# Antibody variants against a VOC domain-containing protein

A loop arginine was the most distinctive residue of the site on the target, a VOC domain-containing protein from Bacteroidota, and both chains of the starting antibody Fv converged on it. Every structure and effect described here was predicted by computation rather than measured.

Target sequence: MKVNRFITNVCSDHLQRSADFYCELFGLDKSFESDWFMLLQSDHLELGIVKRSHDIVPEKYKHKASGFYLTFVVNNVETVHQKLIKTRYPIVDPPQDTFYGQRRMLITDPDGTLIDISSPVEGFQFE

Starting design: VH: QVQLVQSGAEVKKPGASVKVSCKASGYTFAYETINWVRQAPGQGLEWMGWIYPYESITNYAQKVQGRVTMTADTSTSTAYMDLRSLRSDDTAVYYCARFLYVGPSDDDDNIDVWGQGTTVTVSS VL: DIVMTQTPLSLSVTPGQPASISCKSSQSVKALFLVDDLYWYLQKPGQPPQLLIYEASTRASGVPDRFSGSGSGTDFTLKISRVEAEDVGIYYCMQGAEDPYTFGQGTKVEIK

A model of the two together, with the target as the first chain:
């Protein structure tokens, strides 16, 4: 079996605000818009935003996501960090160098989904 | 409960310095900015700057640039505003404030909170 | 710097009558995620400012529904549908979209 596409769908109580969050921070474009679903994409990824209350989401799954988080690797996490401080967006963990060679910041999206925004540490080598 | 509690009133002579403290509780002090705002008698509100305590990143209003130093002690959750070379027109009530942040709308801790104010009087 | 201009600077209102305050910014106060980062504060005598409205039109928790905010971009209005004695004070708009954060000059509201 060959997988042709992989799409993450975020169930959201804030469809438009969630879409704007991902588009503005990560440069995604809205390729499909409706009152219950938005598809966001770039050359390298697709992200769906689904209205949590819509009937297409089975009742038992109308809850906030858990057990995973999303990682966006960007050119410079410090640029995103400065935007967030300036506009007072909540930061879970400010940028810090990790043991695996990424400078990582943690935030949440409008629905509380954990987001890792990272950029590579220059010159990092595993020992 | 988010609270900001400031140090008491100060009387100073021109040329002196004043250091106002602002003790925070009820939230993660290190990761949110503290703003300083002053109000001269009978005048409007004037933003002086903010500090982001985690990395001591500061941003000062141009009018006080060079005379103000904002610091934070994350171990005591206390922010400080140090204003030097005081002049009579620095006489004001000085507030620290935590402004609202943009985020999940159901966060009960996202409240706008101001300290009680610290009166600083500069007179000869 | 974004200049915030309030009009009028003073209002004298008969109890129970409406009041309206304008706040105009010298440039857009759209912040991250396309929200108007525009606030309305009330400062009662001897007290620190208290938040009434954020994001131009959203009432803060515990604020009576006689307060409403409207506008977008550069032109904003605070309305009080029926002024009460406890509404006396100085009203400020503030933008938080761009450093330095800036306040309007204030509008003093009195009961006549």

Numbering runs sequentially along each chain, without an antibody numbering scheme. The arginine, target R88, formed a salt bridge with light-chain D37 and hydrogen bonds with light-chain Y39, G96 and Y101, as well as with the CDR-H3 backbone. On one side, CDR-L1 lay against the target helix bearing D20, F21, E24 and L25. On the other, heavy-chain aromatic residues met target H81, I85, V92 and P94.

## Heavy-chain Y31S/Y52M and light-chain F33N

The modelled interface deteriorated sharply with heavy-chain Y31S/Y52M and light-chain F33N, and the antibody could not be placed with confidence. Heavy-chain Y31 had rested against target V92 and P94, and heavy-chain Y52 against H81 and I85. Light-chain F33 had covered target D20, F21, E24, L25 and Y89. Removing these rings probably cost too much nonpolar contact, although no single change could be blamed. The starting design was kept.

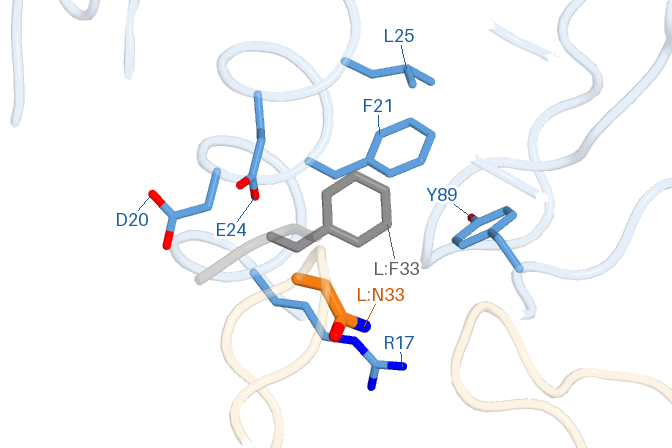
Light-chain F33N, with the old side chain in gray, the new one in orange and target R17, D20, F21, E24, L25 and Y89 in blue. Dashes in these pictures mark polar contacts in a single prediction; the text follows the consensus of the predictions, so the two can differ.

## Heavy-chain D107Y

Heavy-chain D107Y improved the modelled interface and became the best design so far. The CDR-H3 aspartate had made no lasting contact, whereas the tyrosine lay against target P90, a plausible gain because aromatic faces pair well with proline rings. The loop also adjusted: heavy-chain Y101 left P90 for T87 and formed a main-chain hydrogen bond with R88, while another backbone bond to R88 passed from heavy-chain L100 to F99.

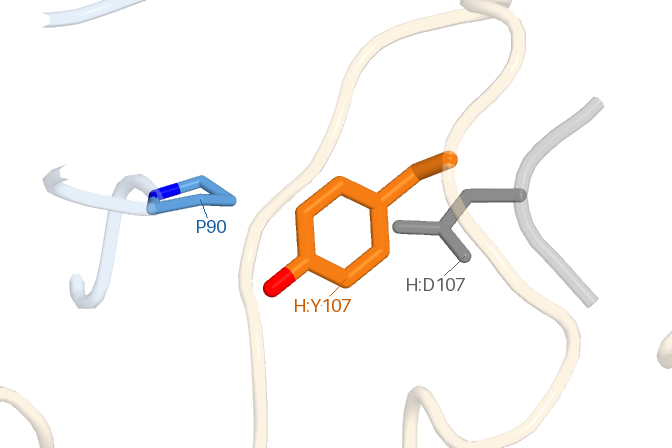
Heavy-chain D107Y beside target P90.

## Light-chain Y101V

With light-chain Y101V, the modelled interface was essentially unchanged, and the change was not retained. The CDR-L3 tyrosine had touched and hydrogen-bonded to target R88, while valine made no consistent contact. The arginine's other partners presumably sufficed.

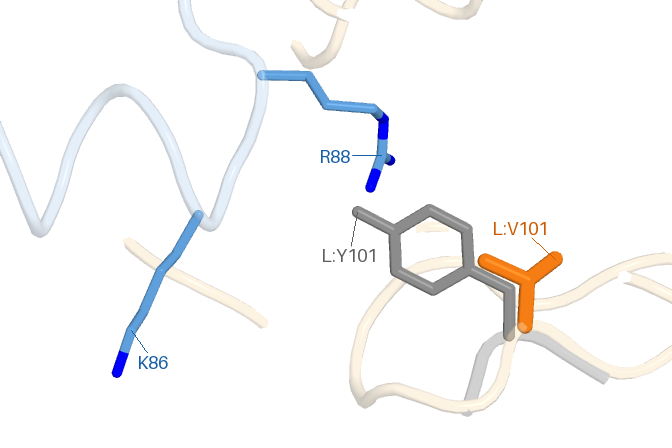
Light-chain Y101V with target K86 and R88.

## Heavy-chain Y54D and light-chain L32N/Y101R

Combining heavy-chain Y54D with light-chain L32N/Y101R caused a large deterioration in the modelled interface, leaving no reliable placement. Heavy-chain Y54 had contacted target P94, light-chain L32 had contacted E24 and T87, and light-chain Y101 had engaged R88. Polar groups replaced nonpolar surface at the first two positions, and the new arginine may have repelled R88. These effects could not be separated, and the variant was discarded.

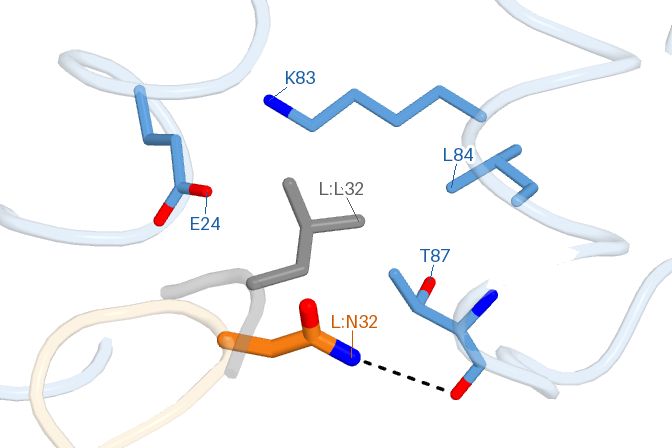
Light-chain L32N with target E24, K83, L84 and T87.

## Heavy-chain Y31E

The modelled interface deteriorated under heavy-chain Y31E alone, so tyrosine stayed. In CDR-H1 its ring had leaned on target P94, whereas the glutamate brought a negative charge close to target D93. Lost packing and repulsion probably both contributed, outweighing a new contact between heavy-chain P104 and target P110.

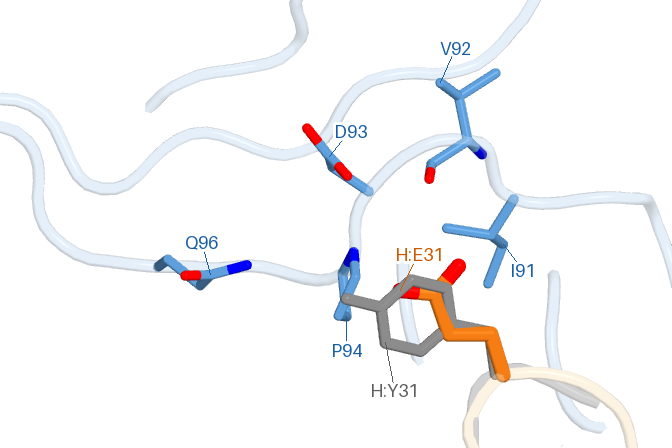
Heavy-chain Y31E with target I91, V92, D93, P94 and Q96.

## Heavy-chain Y101R and light-chain F33E/E55D

Heavy-chain Y101R with light-chain F33E/E55D also made the modelled interface deteriorate and was set aside. Heavy-chain Y101 had run along target T87, R88 and Y89, but the arginine touched only P90. Light-chain E33 gave up the hydrophobic patch of target F21, L25 and Y89 and sat against the like-charged E24. In CDR-L2, light-chain D55 lost the salt bridge to target R17, perhaps because aspartate is shorter. Any of these losses could have mattered.

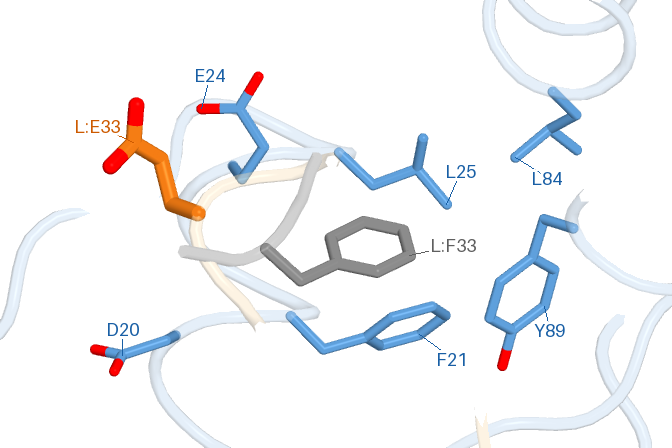
Light-chain F33E with target D20, F21, E24, L25, L84 and Y89.

## Heavy-chain Y54W/F99L and light-chain L34K

Heavy-chain Y54W/F99L together with light-chain L34K improved the modelled interface, giving a new best design so far. In CDR-H2, the larger tryptophan kept the contact with target P94 and extended to Q96. Heavy-chain L99 only grazed R88, which the phenylalanine had engaged through both packing and its backbone. Light-chain L34 had scarcely reached target D20 and E24, whereas lysine lay against E24, a suitable charge pairing despite the nearby target K30. Heavy-chain E55 also gained a salt bridge to target R103. This variant alone could not apportion the benefit.

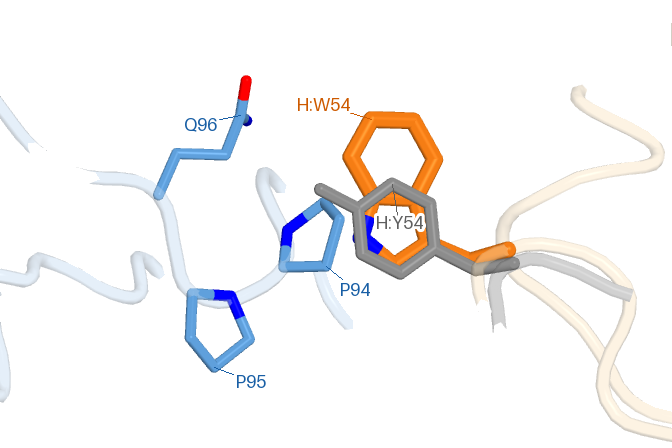
Heavy-chain Y54W with target P94, P95 and Q96.

## Heavy-chain W54G and light-chain L32K/F33S

A severe deterioration of the modelled interface followed heavy-chain W54G with light-chain L32K/F33S, and no dependable arrangement emerged. Glycine removed the ring covering target P94 and Q96, and serine removed the one covering F21, L25 and Y89. Lysine put a positive charge where leucine had met target K83 and T87. Weakening both flanks at once was the likely cause, and none of the changes was kept.

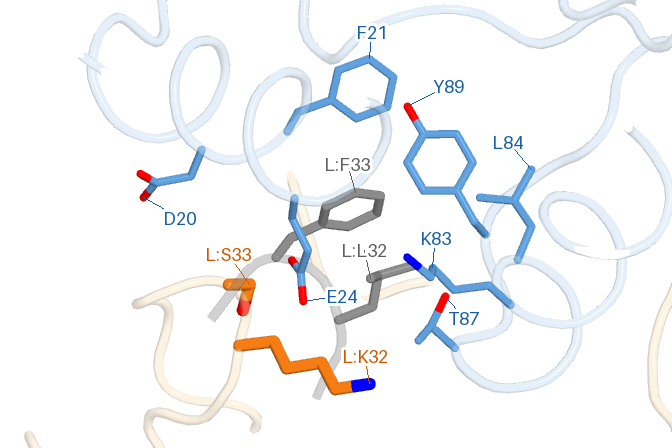
Light-chain L32K/F33S with target D20, F21, E24, K83, L84, T87 and Y89.

## Heavy-chain D106A

Heavy-chain D106A left the modelled interface about where it was and was not adopted. The CDR-H3 aspartate had formed a salt bridge with target K64 and touched D111 and G112, all of which alanine lost. Proximity to the acidic D111 may have offset the bridge's value, or a regained main-chain bond between heavy-chain Y101 and target R88 may have compensated.

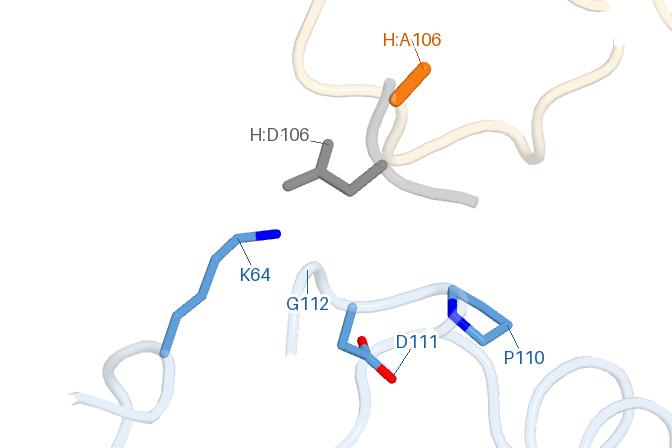
Heavy-chain D106A with target K64, P110, D111 and G112.

## Heavy-chain G103R

Little changed in the modelled interface with heavy-chain G103R, so glycine remained. It had only brushed target R17, while the arginine reached P90 and hydrogen-bonded to T108. However, heavy-chain Y107 lost P90 and heavy-chain E55 lost its bridge to target R103, suggesting an exchange of contacts without net gain.

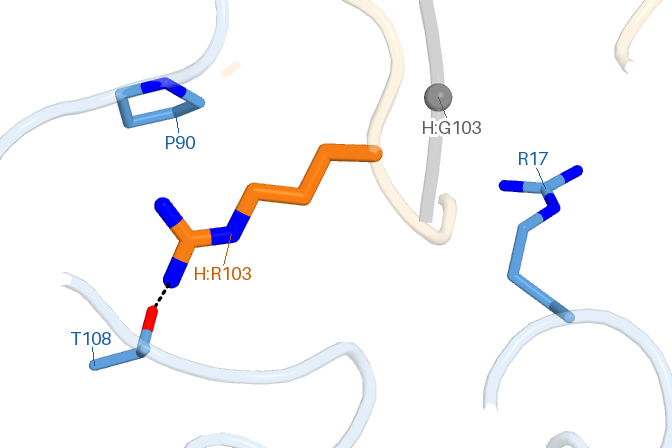
Heavy-chain G103R with target R17, P90 and T108.

## Light-chain K34L

Reverting to leucine through light-chain K34L made the modelled interface deteriorate, and lysine was retained. Its contact with target E24 gave way to a marginal approach to D20 and E24, although heavy-chain Y107 gained a hydrogen bond to target T108. This isolated one of the three changes adopted together and suggested that a positive charge suited the acidic helix face.

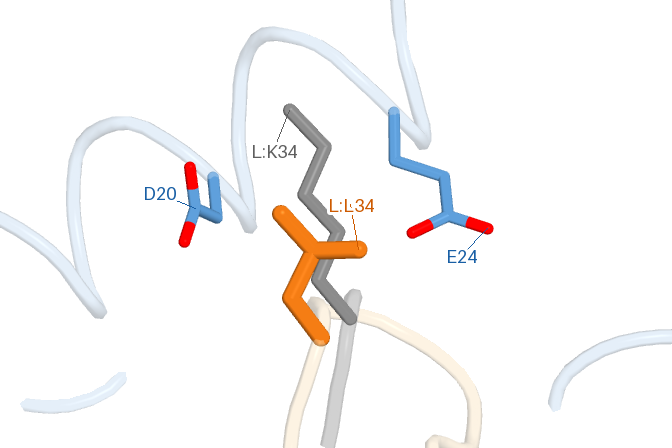
Light-chain K34L with target D20 and E24.

## Heavy-chain V102T

The modelled interface held roughly steady with heavy-chain V102T, which was not carried forward. Valine had no persistent contact in this background, and the similarly sized threonine merely skimmed target T87, R88 and Y89. Its hydroxyl apparently found no useful partner.

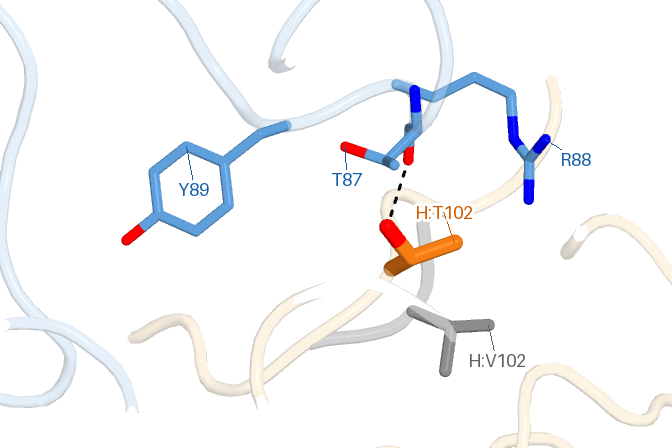
Heavy-chain V102T with target T87, R88 and Y89.

## Heavy-chain T33Y

Heavy-chain T33Y made the modelled interface deteriorate greatly and was dropped. The CDR-H1 threonine had made only slight contact with target I85 and R88. Tyrosine pressed against both and hydrogen-bonded to the I85 backbone, but heavy-chain Y52 lost its hydrogen bond and packing with target H81, and heavy-chain Y31 lost V92. The bulky ring may have displaced its neighbours, costing more than it added.

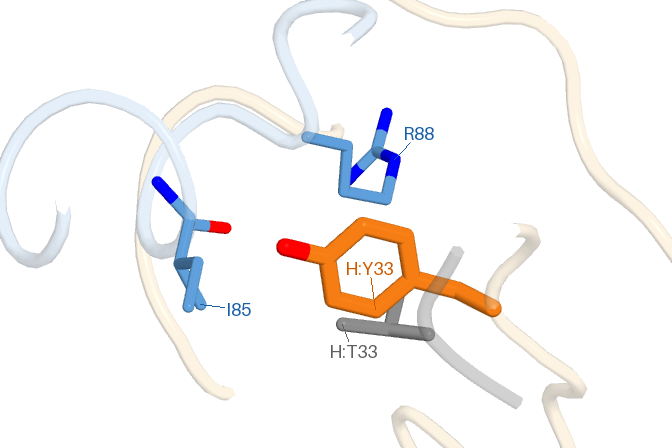
Heavy-chain T33Y with target I85 and R88.

## Heavy-chain G103P

The modelled interface improved with heavy-chain G103P, which became the best design so far. Glycine had been marginally near target R17, and proline hardly touched P90, so direct contact explained little. Elsewhere, heavy-chain L100 gained target P90, V102 gained Y89, and Y101 recovered its main-chain bond with R88, while heavy-chain P104, D106 and Y107 each lost contact. Proline restricts the backbone and may have favored a better-fitting CDR-H3 shape, an effect that arginine would not share.

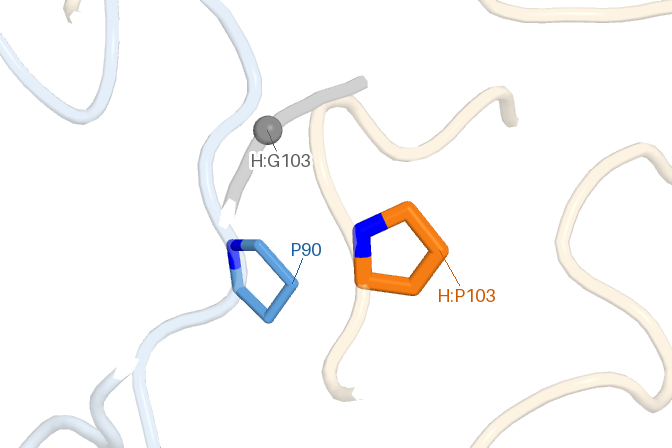
Heavy-chain G103P beside target P90, with the old binder superimposed on the new pose.

## Heavy-chain V102I

Heavy-chain V102I had no appreciable effect on the modelled interface, and valine was kept. It now contacted target R17 and Y89, whereas isoleucine retained only Y89. Light-chain V35 picked up R17, while heavy-chain S105 and D106 lost contacts. As with threonine, a modest alteration here seemed tolerated but unrewarded.

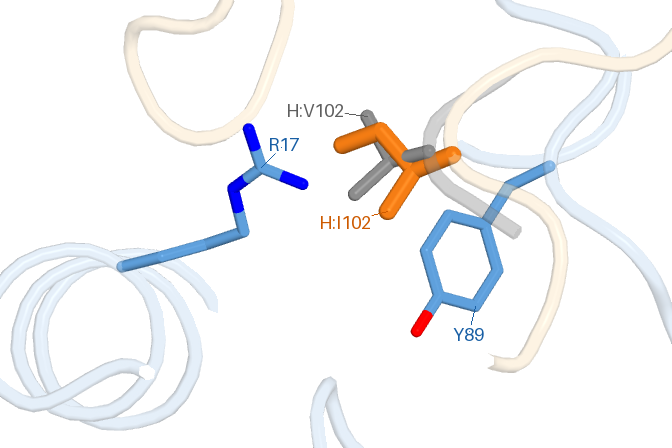
Heavy-chain V102I with target R17 and Y89.

## The resulting design and the preferences of the site

The best design overall carried heavy-chain Y54W/F99L/G103P/D107Y and light-chain L34K. Its modelled interface was greatly improved over the start, although predicted with only moderate confidence.

Final design: VH: QVQLVQSGAEVKKPGASVKVSCKASGYTFAYETINWVRQAPGQGLEWMGWIYPWESITNYAQKVQGRVTMTADTSTSTAYMDLRSLRSDDTAVYYCARLLYVPPSDYDDNIDVWGQGTTVTVSS VL: DIVMTQTPLSLSVTPGQPASISCKSSQSVKALFKVDDLYWYLQKPGQPPQLLIYEASTRASGVPDRFSGSGSGTDFTLKISRVEAEDVGIYYCMQGAEDPYTFGQGTKVEIK

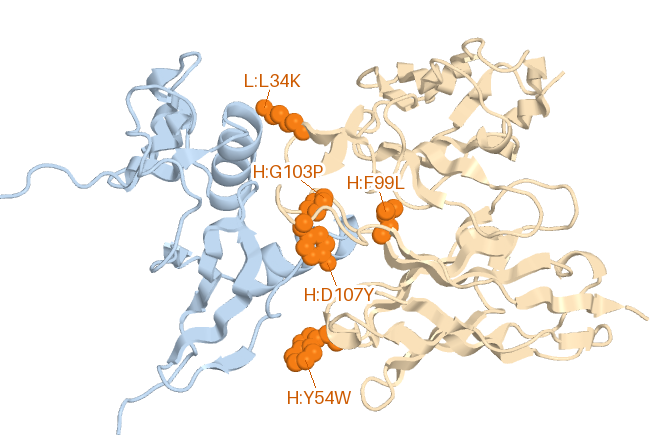
The whole final complex, with the target in pale blue, the binder in pale orange and side chains differing from the start as orange spheres.

The predictions favored a binder that held target R88 with the acidic light-chain D37, the hydroxyl of light-chain Y39 and backbone groups from CDR-L3 and CDR-H3. Proline at heavy-chain 103 appeared to support that fit. Tyrosine at heavy-chain 107 helped when introduced, although its P90 contact did not persist.

On the flanks, the predictions favored an aromatic heavy-chain 31 near target P94 and a positive light-chain 34, which ultimately formed a salt bridge with target D20. They also supported keeping rings at heavy-chain 52, 54 and 101 and light-chain 33, leucine at light-chain 32, and light-chain E55 opposite target R17, though these were tested only in combinations. Heavy-chain 102 and 106 and light-chain 101 tolerated the single changes tried. The features to avoid were an acidic side chain beside target D93 and probably E24, a bulky ring at heavy-chain 33, and simultaneous loss of nonpolar contact on both flanks.